The binder covered a largely helical surface of the bacteriophage Gp15 protein from Lachnospiraceae, where nonpolar side chains lay among lysines and acidic residues. In the starting design, the binder's first two helices lay mainly against an N-terminal region of the target, and its third helix met a stretch near the target's C terminus. All structures here, and all gains, losses and ties in binding, were computed rather than measured.

Target sequence: MIDLFIKGYPTKIKIDNNVYDINCDYKTGIKIILAMEDKELTQSEKNIILLNLLYKEIPKDYIKALEQGVKFLNCGEASIESNTNGVRVYSFVHDSKYIFSAVNKVLNGKLGRGEFIHWWEFFMAFMDMPEDCQMSRIMSFRLRYANGKLSKEELKLYNKYRYIYEIPEELTEVEKYKYDMFMKALNG

Starting binder sequence: ISEPSVFRIAQNLVKLYELGLMSRQEAKDIIDEIAKQHGIDEGYKQFVLKFIDAYTDYVDRLRQ

Modelled complex:
């Protein structure tokens, strides 16, 4: 049961008889999501990142800590069922300006002023963005594209503005640099 | 976890640095803690910390 009306947004996680402080800011939530989306990480590595980013002091019961951590990231739900059928419709990296604009509008400029934003506050604002904002239109367009539901004219628009609509799979200069530095260290 | 896992985690942390979501010191502190938690060889930990310094210096140069 979520006591939002009485307690507000949670800043701690209870595991058994102990209460653990968490980094509950929205940037922490984004960092963890980006780690979970990293194809180069194993699930074990993703779990370690989650624990180290979320908890100020990692609980000894790693299994319960992970379960409660995921529940916290899902705004108190054990899981959130997506109606996108596994289609990726947004990227915090690629769509950062559109997401920032949409969330800032819902939060009356709070995000743009650099005020503290709780992860639940940020994510609920993201879910509440107006249907007519640019980010909503982009997500809807991507979903319909993936489901083969765009008209011929809409497909022309998608292809004309692919740099906006298509979420890129990045091969980054980071991966080149990491490889070069790793090889130099091995040879040194 | 293993030493290659620590390096892969560091690669993720430097991606977060590039995005402006993590400082150099935050990334290094996380690696120090992970190495402590899992008994990682001190020499290998220093290699990973050196990688973080080198990569973040590279990113800083690109921004100038």
């Amino acid at each position: 049961m979520i006591d939002l009306f009485i307690k507000g947004y949670p800043t701690k996680i209870k595991i058994d008889n102990n209460v653990y402080d968490i980094n509950c800011d929205y940037k922490t939530g984004i960092k963890i999501i980006l780690a979970m989306e990293d194809k180069e990480l194993t699930q074990s590595e993703k779990n370690i990142i989650l624990l180290n980013l979320l908890y100020k002091e990692i609980p000894k019961d790693y299994i319960k800590a992970l379960e409660q951590g995921v529940k916290f990231l899902n705004c108190g739900e054990a899981s959130i069922e997506s109606n996108t059928n596994g289609v990726r419709v947004y990227s915090f990296v690629h769509d950062s300006k559109y997401i920032f604009s949409a969330v800032n509008k819902v939060l009356n400029g709070k995000l743009g002023r650099g005020e503290f934003i709780h992860w639940w506050e940020f994510f609920m604002a993201f879910m509440d963005m107006p249907e007519d904002c640019q980010m909503s239109r982009i997500m809807s367009f991507r979903l319909r594209y993936a489901n083969g539901k765009l008209s011929k004219e809409e497909l022309k628009l998608y292809n004309k503005y692919r740099y906006i609509y298509e979420i890129p799979e990045e091969l980054t200069e980071v991966e080149k640099y990491k490889y070069d530095m790793f090889m130099k260290a091995l040879n040194g | 976890i293993s030493e290659p896992s620590v390096f892969r985690i560091a690669q993720n942390l430097v991606k977060l640095y590039e995005l402006g979501l993590m400082s150099r010191q935050e990334a290094k502190d996380i690696i120090d803690e992970i190495a402590k938690q899992h008994g990682i060889d001190e020499g290998y930990k220093q290699f990973v910390l050196k990688f973080i310094d080198a990569y973040t210096d590279y990113v800083d140069r690109l921004r100038q």

Each round applied swaps to the baseline, meaning the best design so far. Swaps always refer to the binder, and target residues are identified as such.

## Round 1

In p.Ser5Asp + p.His38Tyr, the outgoing helix 1 serine had hydrogen-bonded to target Glu45, and the helix 2 histidine had grazed target Ile48. With these swaps, the binder was predicted to bind far less tightly. It could not be placed reliably on the target. Asp5 would have put like charges together, but its effect could not be separated from that of Tyr38.

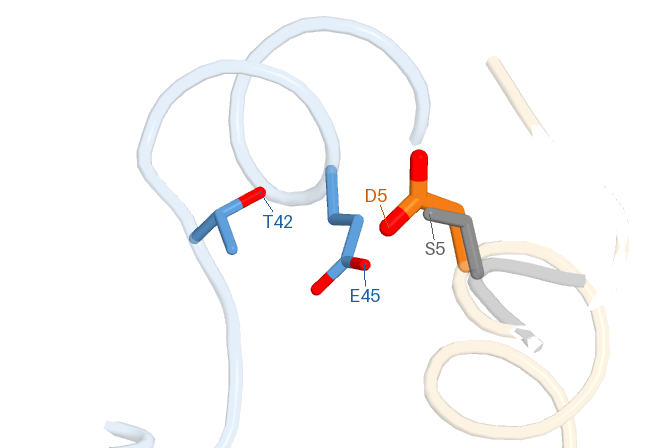
The p.Ser5Asp swap is overlaid on the baseline pose near target Thr42 and Glu45, with the old side chain gray, the new one orange and target residues blue. These views use one predicted model apiece and draw its polar contacts as dashes; only those that persist from model to model count as bonds in the text.

## Round 2

The pair p.Ser5Asp + p.Ala54Lys changed the same serine and a helix 3 alanine whose backbone had hydrogen-bonded to target Tyr177. When it was introduced into the baseline, predicted binding was greatly weakened. No dependable arrangement emerged, so contacts could not explain the loss.

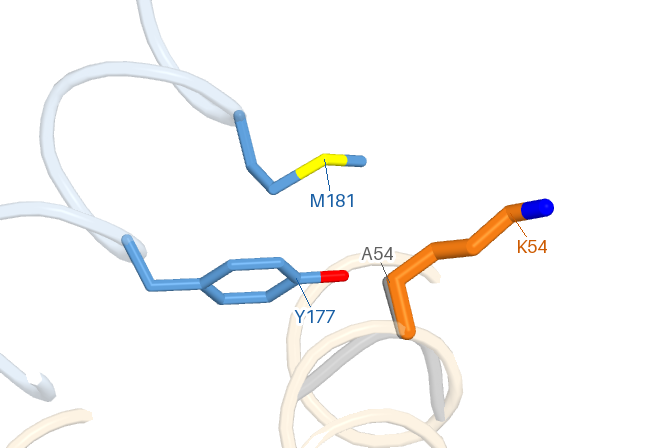
The p.Ala54Lys swap is overlaid on the baseline pose beside target Tyr177 and Met181.

## Round 3

Before p.Glu26Ala + p.Phe47Leu, the helix 2 glutamate had only brushed target Lys31, while the helix 3 phenylalanine had rested against target Phe182 and Ala185. According to the model, the swaps likely diminished binding by a wide margin. The binder's position became uncertain, leaving it unclear whether the missing charge, the missing ring or their combination mattered.

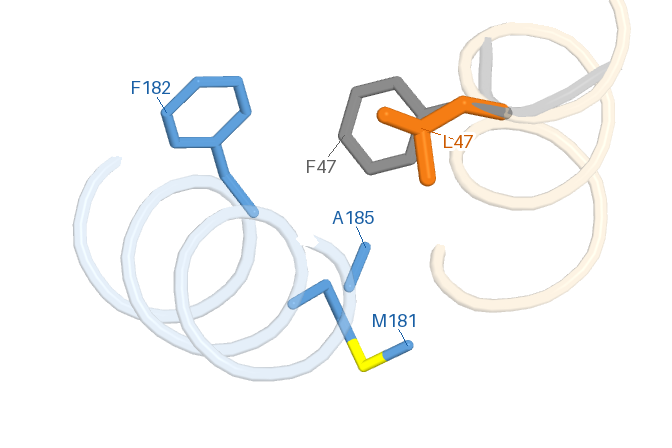
The p.Phe47Leu swap is superimposed on the baseline pose with target Met181, Phe182 and Ala185.

## Round 4

The swaps p.Ile9Trp + p.Tyr55Trp enlarged a helix 1 isoleucine nestled among target Glu45, Ile48 and Ile49, and a helix 3 tyrosine lying against target Val174 and Tyr177. Modeling suggested that the binder lost much of its affinity. No convincing complex formed. A bulky indole may have overfilled the isoleucine's site, although either tryptophan could have been responsible.

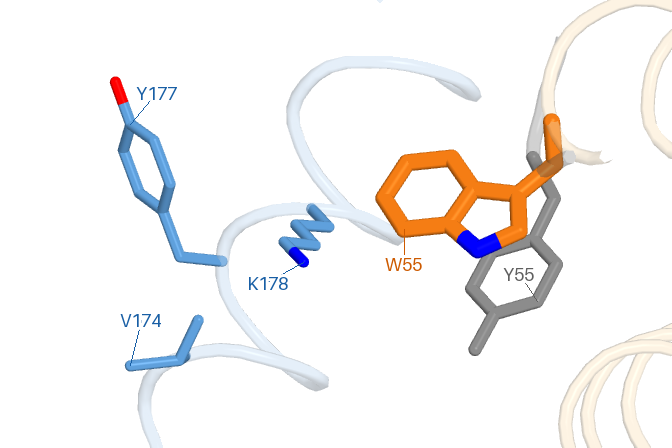
The p.Tyr55Trp swap is shown with target Val174, Tyr177 and Lys178.

## Round 5

In p.Arg8Met + p.Tyr55Trp, the same tyrosine swap accompanied replacement of a helix 1 arginine that had formed a salt bridge with target Glu45. With this pair, the modeled binder appeared to bind much less tightly. Its placement was again unresolved. Methionine could not supply the salt bridge, but Trp55, shared with the previous round, was also a plausible cause.

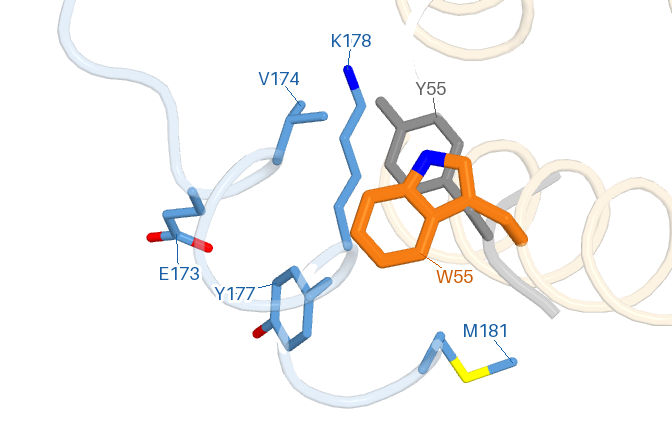
The p.Tyr55Trp swap is shown with target Glu173, Val174, Tyr177, Lys178 and Met181.

## Round 6

Both swaps in p.Phe7Leu + p.Ile9Arg fell in helix 1, where the phenylalanine had contacted target Phe182 and the isoleucine target Glu45, Ile48 and Ile49. When they entered the baseline, computed binding was sharply weakened. The binder docked differently, with Leu7 against target Asn52, Lys56 and Ile58, and Arg9 lacking a consistent partner. A long, charged side chain probably suited the isoleucine's largely nonpolar site poorly, though neither swap was tested alone.

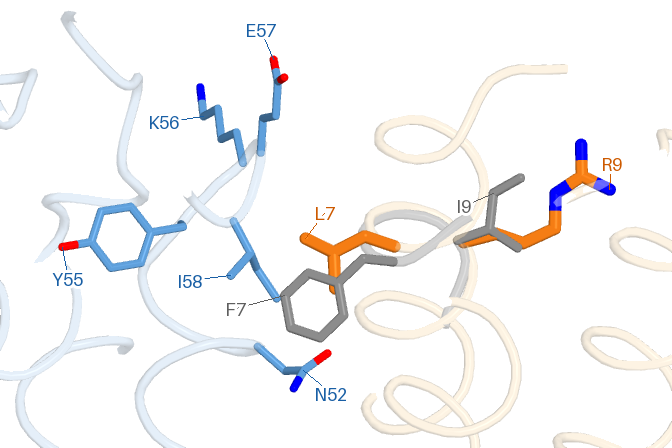
The p.Phe7Leu + p.Ile9Arg swaps are shown with target Asn52, Tyr55, Lys56, Glu57 and Ile58, with the old binder overlaid on the new pose.

## Round 7

The pair p.Phe47Leu + p.Tyr58Arg removed helix 3 rings, the first having touched target Phe182 and Ala185 and the second target Tyr177. By the model's account, it likely had little effect on binding, and the starting design remained the baseline. The binder shifted, leaving Leu47 skimming target Leu186 and Arg58 without a lasting contact. Binder Gln11 and Phe51 left target Lys178, and binder Ala54 lost its backbone hydrogen bond. Neither ring seemed essential, which suggested that Leu47 alone did not explain round 3.

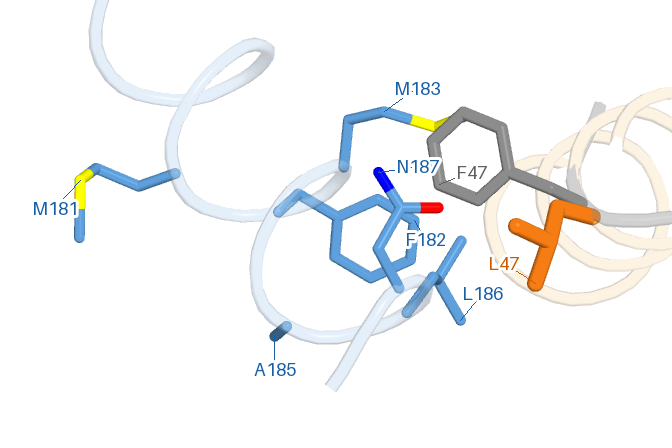
The p.Phe47Leu swap is shown with target Met181, Phe182, Met183, Ala185, Leu186 and Asn187.

## Round 8

In p.Ser5Asp + p.Phe47Lys, the serine had hydrogen-bonded to target Glu45 and the phenylalanine had leaned on target Phe182 and Ala185. Modeling suggested that, upon these swaps, the binder gained a great deal of affinity, and the variant became the baseline.

Asp5 stayed against target Glu45 despite their like charges, while Lys47 reached target Asn187. The binder shifted so that its Phe7 met target Tyr179 and Met183, and its Gln11 also met that tyrosine. As in round 7, the contacts of Gln11 and Phe51 with target Lys178 and the Ala54 hydrogen bond disappeared. The new fit against the target's C-terminal helix may have outweighed those losses. Since Asp5 had also appeared in two much poorer variants, Lys47 or the combination was the likelier cause.

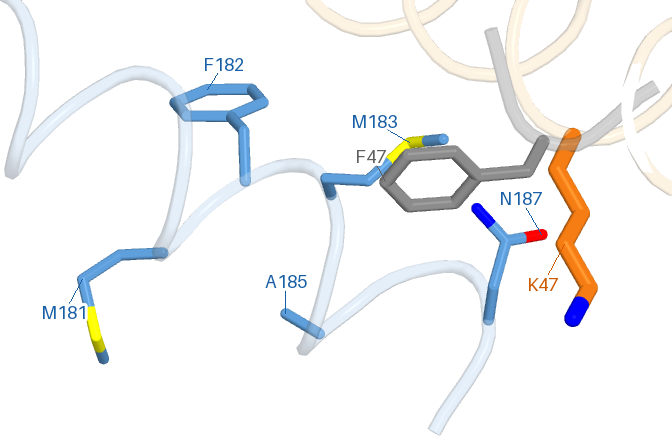
The p.Phe47Lys swap is shown with target Met181, Phe182, Met183, Ala185 and Asn187.

## Round 9

The swaps p.Phe7Met + p.Gln11Asn altered helix 1 residues that both lay against target Tyr179, the phenylalanine also touching target Met183. With them, the binder was predicted to hold the target far less tightly. Met7 moved to target Phe182 and Leu186, and Asn11 hydrogen-bonded to target Lys178. Binder Tyr44, Lys47 and Phe51 lost target Met183, Asn187 and Tyr179, respectively, while binder Lys15 approached the like charge of target Lys178. Removing the ring and shortening the amide side chain apparently undid the previous round's fit.

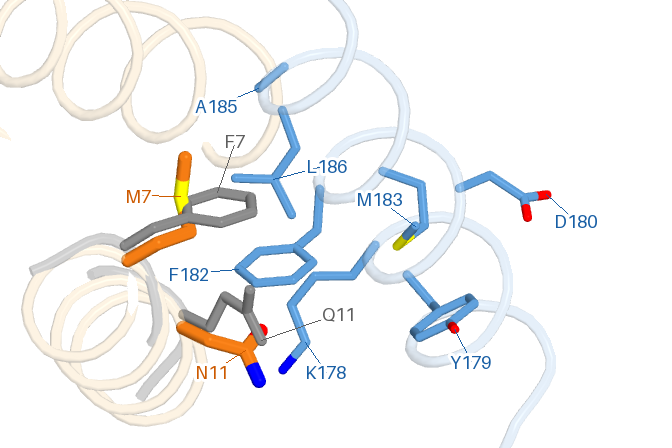
The p.Phe7Met + p.Gln11Asn swaps are shown with target Lys178, Tyr179, Asp180, Phe182, Met183, Ala185 and Leu186.

## Round 10

The pair p.Ile9Gln + p.Ile34Val replaced the helix 1 isoleucine beside target Glu45, Ile48 and Ile49, and a helix 2 isoleucine beside target Ile48 and Asn52. When it was introduced, expected binding was severely weakened. No reliable docking was found. Bulky, charged and polar replacements for Ile9 had now all accompanied large losses, suggesting a need for an aliphatic side chain, although each came with another swap.

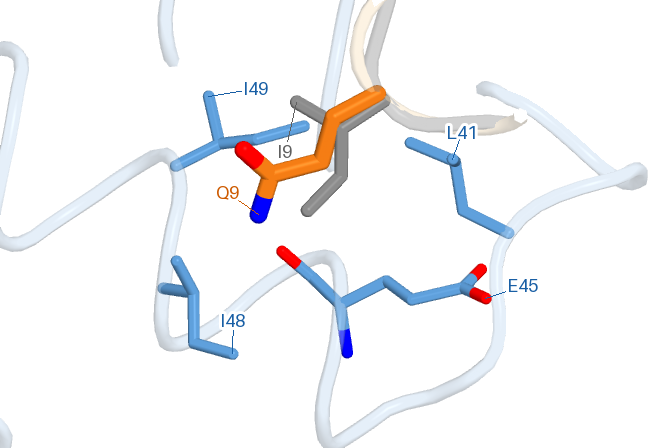
The p.Ile9Gln swap is overlaid on the baseline pose among target Leu41, Glu45, Ile48 and Ile49.

## Round 11

Before p.Arg8Tyr + p.Gln37Tyr, the arginine had paired with target Glu45, and the helix 2 glutamine had hydrogen-bonded to target Asn52. The model indicated that the swaps likely diminished binding greatly. The complex was too uncertain to interpret, but this second decline on replacing Arg8 was consistent with a useful salt bridge.

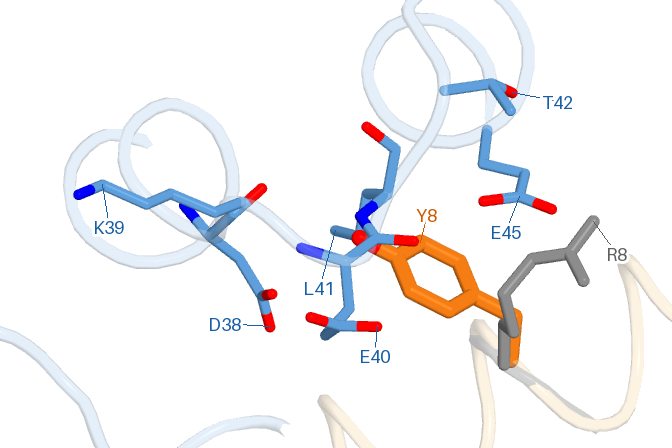
The p.Arg8Tyr swap is superimposed on the baseline pose with target Asp38, Lys39, Glu40, Leu41, Thr42 and Glu45.

## Round 12

In p.Asn12Phe + p.Gln37Arg, the helix 1 asparagine had sat among target Ala35, Leu41 and Ile49 while hydrogen-bonding to target Asp38, and the glutamine had bonded to target Asn52. Modeling suggested that the binder gained affinity, and both swaps were carried into the new baseline.

Phe12 kept the nonpolar neighbors and added target Leu34, while Arg37 lay against target Ile58. Binder Arg8 also reached target Leu41, and binder Lys15 gained a salt bridge to target Glu170. Filling a hydrophobic hollow with a ring plausibly repaid the lost hydrogen bond, although this round did not separate the swaps.

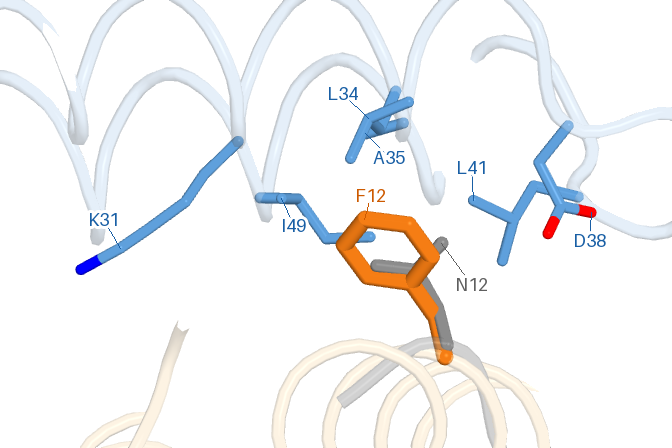
The p.Asn12Phe swap is shown with target Lys31, Leu34, Ala35, Asp38, Leu41 and Ile49.

## Round 13

The swaps p.Gln11Gly + p.Leu21Trp changed the glutamine touching target Tyr179 and a loop leucine that met target Lys31 through packing and a backbone hydrogen bond. With them, the modeled binder appeared to bind about as tightly, so the baseline stood. Gly11 made a backbone hydrogen bond to target Lys178, and Trp21 kept the leucine's interactions while adding target Lys27 and Ile30. Binder Tyr44 gained target Phe182, but binder Arg8 lost target Leu41. Gains and losses may have canceled.

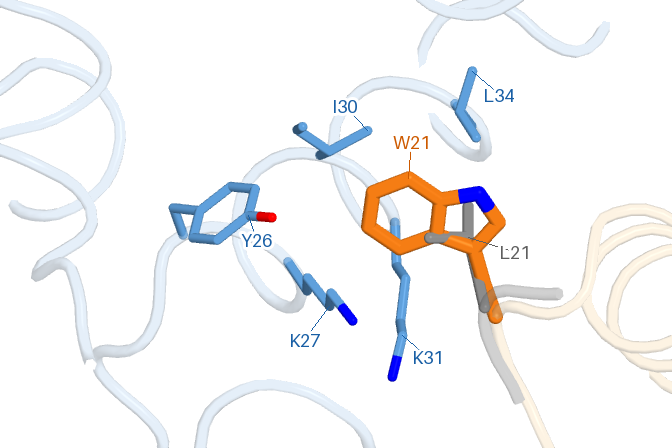
The p.Leu21Trp swap is shown with target Tyr26, Lys27, Ile30, Lys31 and Leu34.

## Round 14

The pair p.Pro4Glu + p.Arg37Gln replaced a helix 1 proline that had grazed target Glu45 and the arginine beside target Ile58. When it was introduced, predicted binding was left essentially unchanged, and the baseline was kept. Glu4 remained peripheral, and Gln37 recovered its hydrogen bond to target Asn52. Unless Glu4 masked a loss, Arg37 was dispensable, pointing to Phe12 as the likelier source of the gain in round 12.

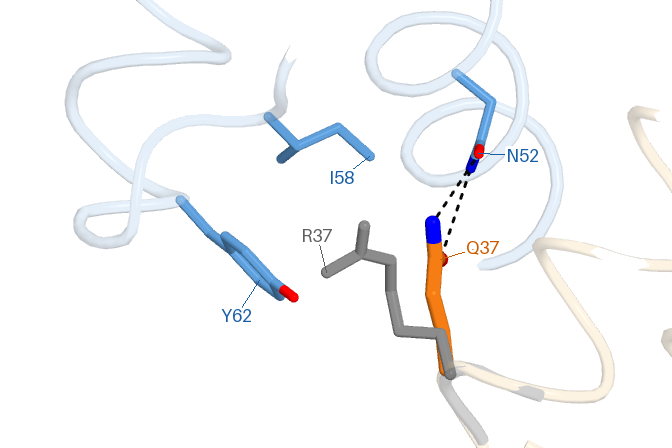
The p.Arg37Gln swap is shown with target Asn52, Ile58 and Tyr62.

## Round 15

Before p.Asp5His + p.Leu21Gln, the aspartate had adjoined target Glu45 and the leucine had engaged target Lys31. According to the model, the swaps likely diminished binding substantially. His5 hydrogen-bonded to the glutamate and Gln21 preserved the leucine's interactions, but binder Phe7 lost target Tyr179. These modest changes did not readily explain so large a decline, though reduced nonpolar character at binder position 21 may have contributed.

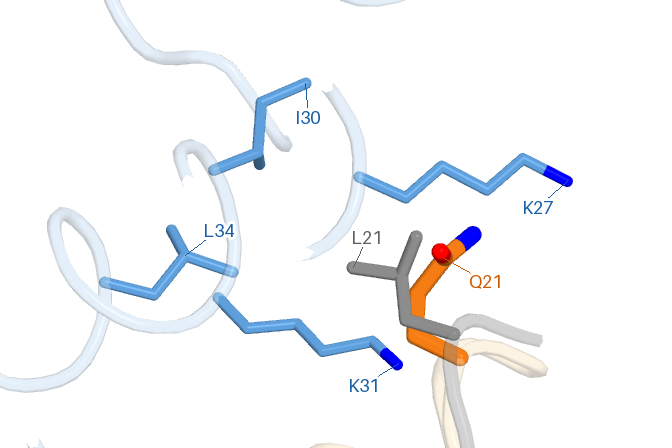
The p.Leu21Gln swap is shown with target Lys27, Ile30, Lys31 and Leu34.

## Round 16

The swaps p.Asp5Ser + p.Ala54Asn replaced the aspartate against target Glu45 and an alanine that by then only brushed target Phe182. Modeling suggested that the binder roughly retained its affinity, and the baseline stayed. Ser5 regained its hydrogen bond to the glutamate, and Asn54 scarcely reached target Met181. Binder Tyr44 gained target Phe182, while binder Phe7 and Arg8 lost target Tyr179 and Leu41, respectively. Asp5 thus seemed unnecessary, and loss of the Phe7 contact alone was unlikely to explain round 15.

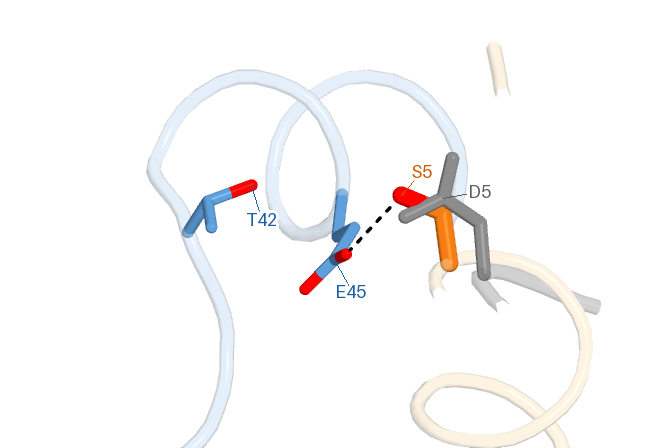
The p.Asp5Ser swap is shown with target Thr42 and Glu45.

## The resulting design

The best design came from round 12 and carried p.Ser5Asp + p.Asn12Phe + p.Gln37Arg + p.Phe47Lys. It was predicted to bind far better than the start, through a confidently modeled interface.

Final binder sequence: ISEPDVFRIAQFLVKLYELGLMSRQEAKDIIDEIAKRHGIDEGYKQKVLKFIDAYTDYVDRLRQ

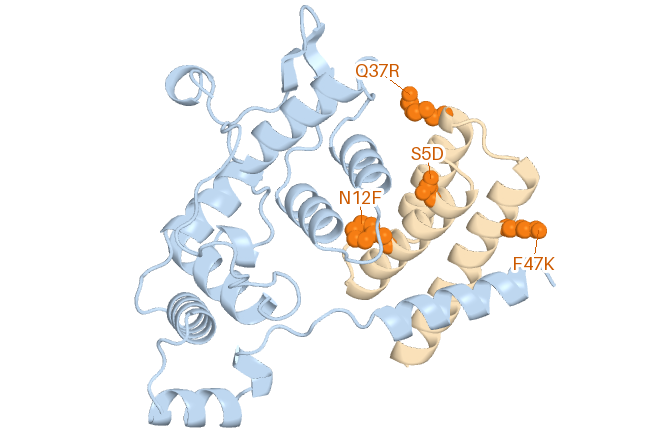
The whole final complex is shown with the target pale blue, the binder pale orange and the side chains that differ from the start as orange spheres.

Because swaps came in pairs, preferences at single positions remained inferences. The predictions favored an interface carried by binder helix 1, with aliphatic Ile9 against target Ile48 and Ile49, aromatic Phe12 among target Leu34, Ala35, Leu41 and Ile49, and aromatic Phe7 against target Tyr179 and Met183. Positive side chains bordered this core, with binder Arg8 pairing with target Glu45 and binder Lys15 with target Asp38 and Glu170.

Elsewhere on the binder, the predictions favored a hydrophobic residue at position 21 and lysine at position 47, which finally rested against target Leu186. They tolerated serine or aspartate at position 5 and glutamine or arginine at position 37. They argued against bulky or polar replacements for Ile9, removing the charge of Arg8, trimming Phe7 and Gln11 together and, less certainly, placing tryptophan at position 55.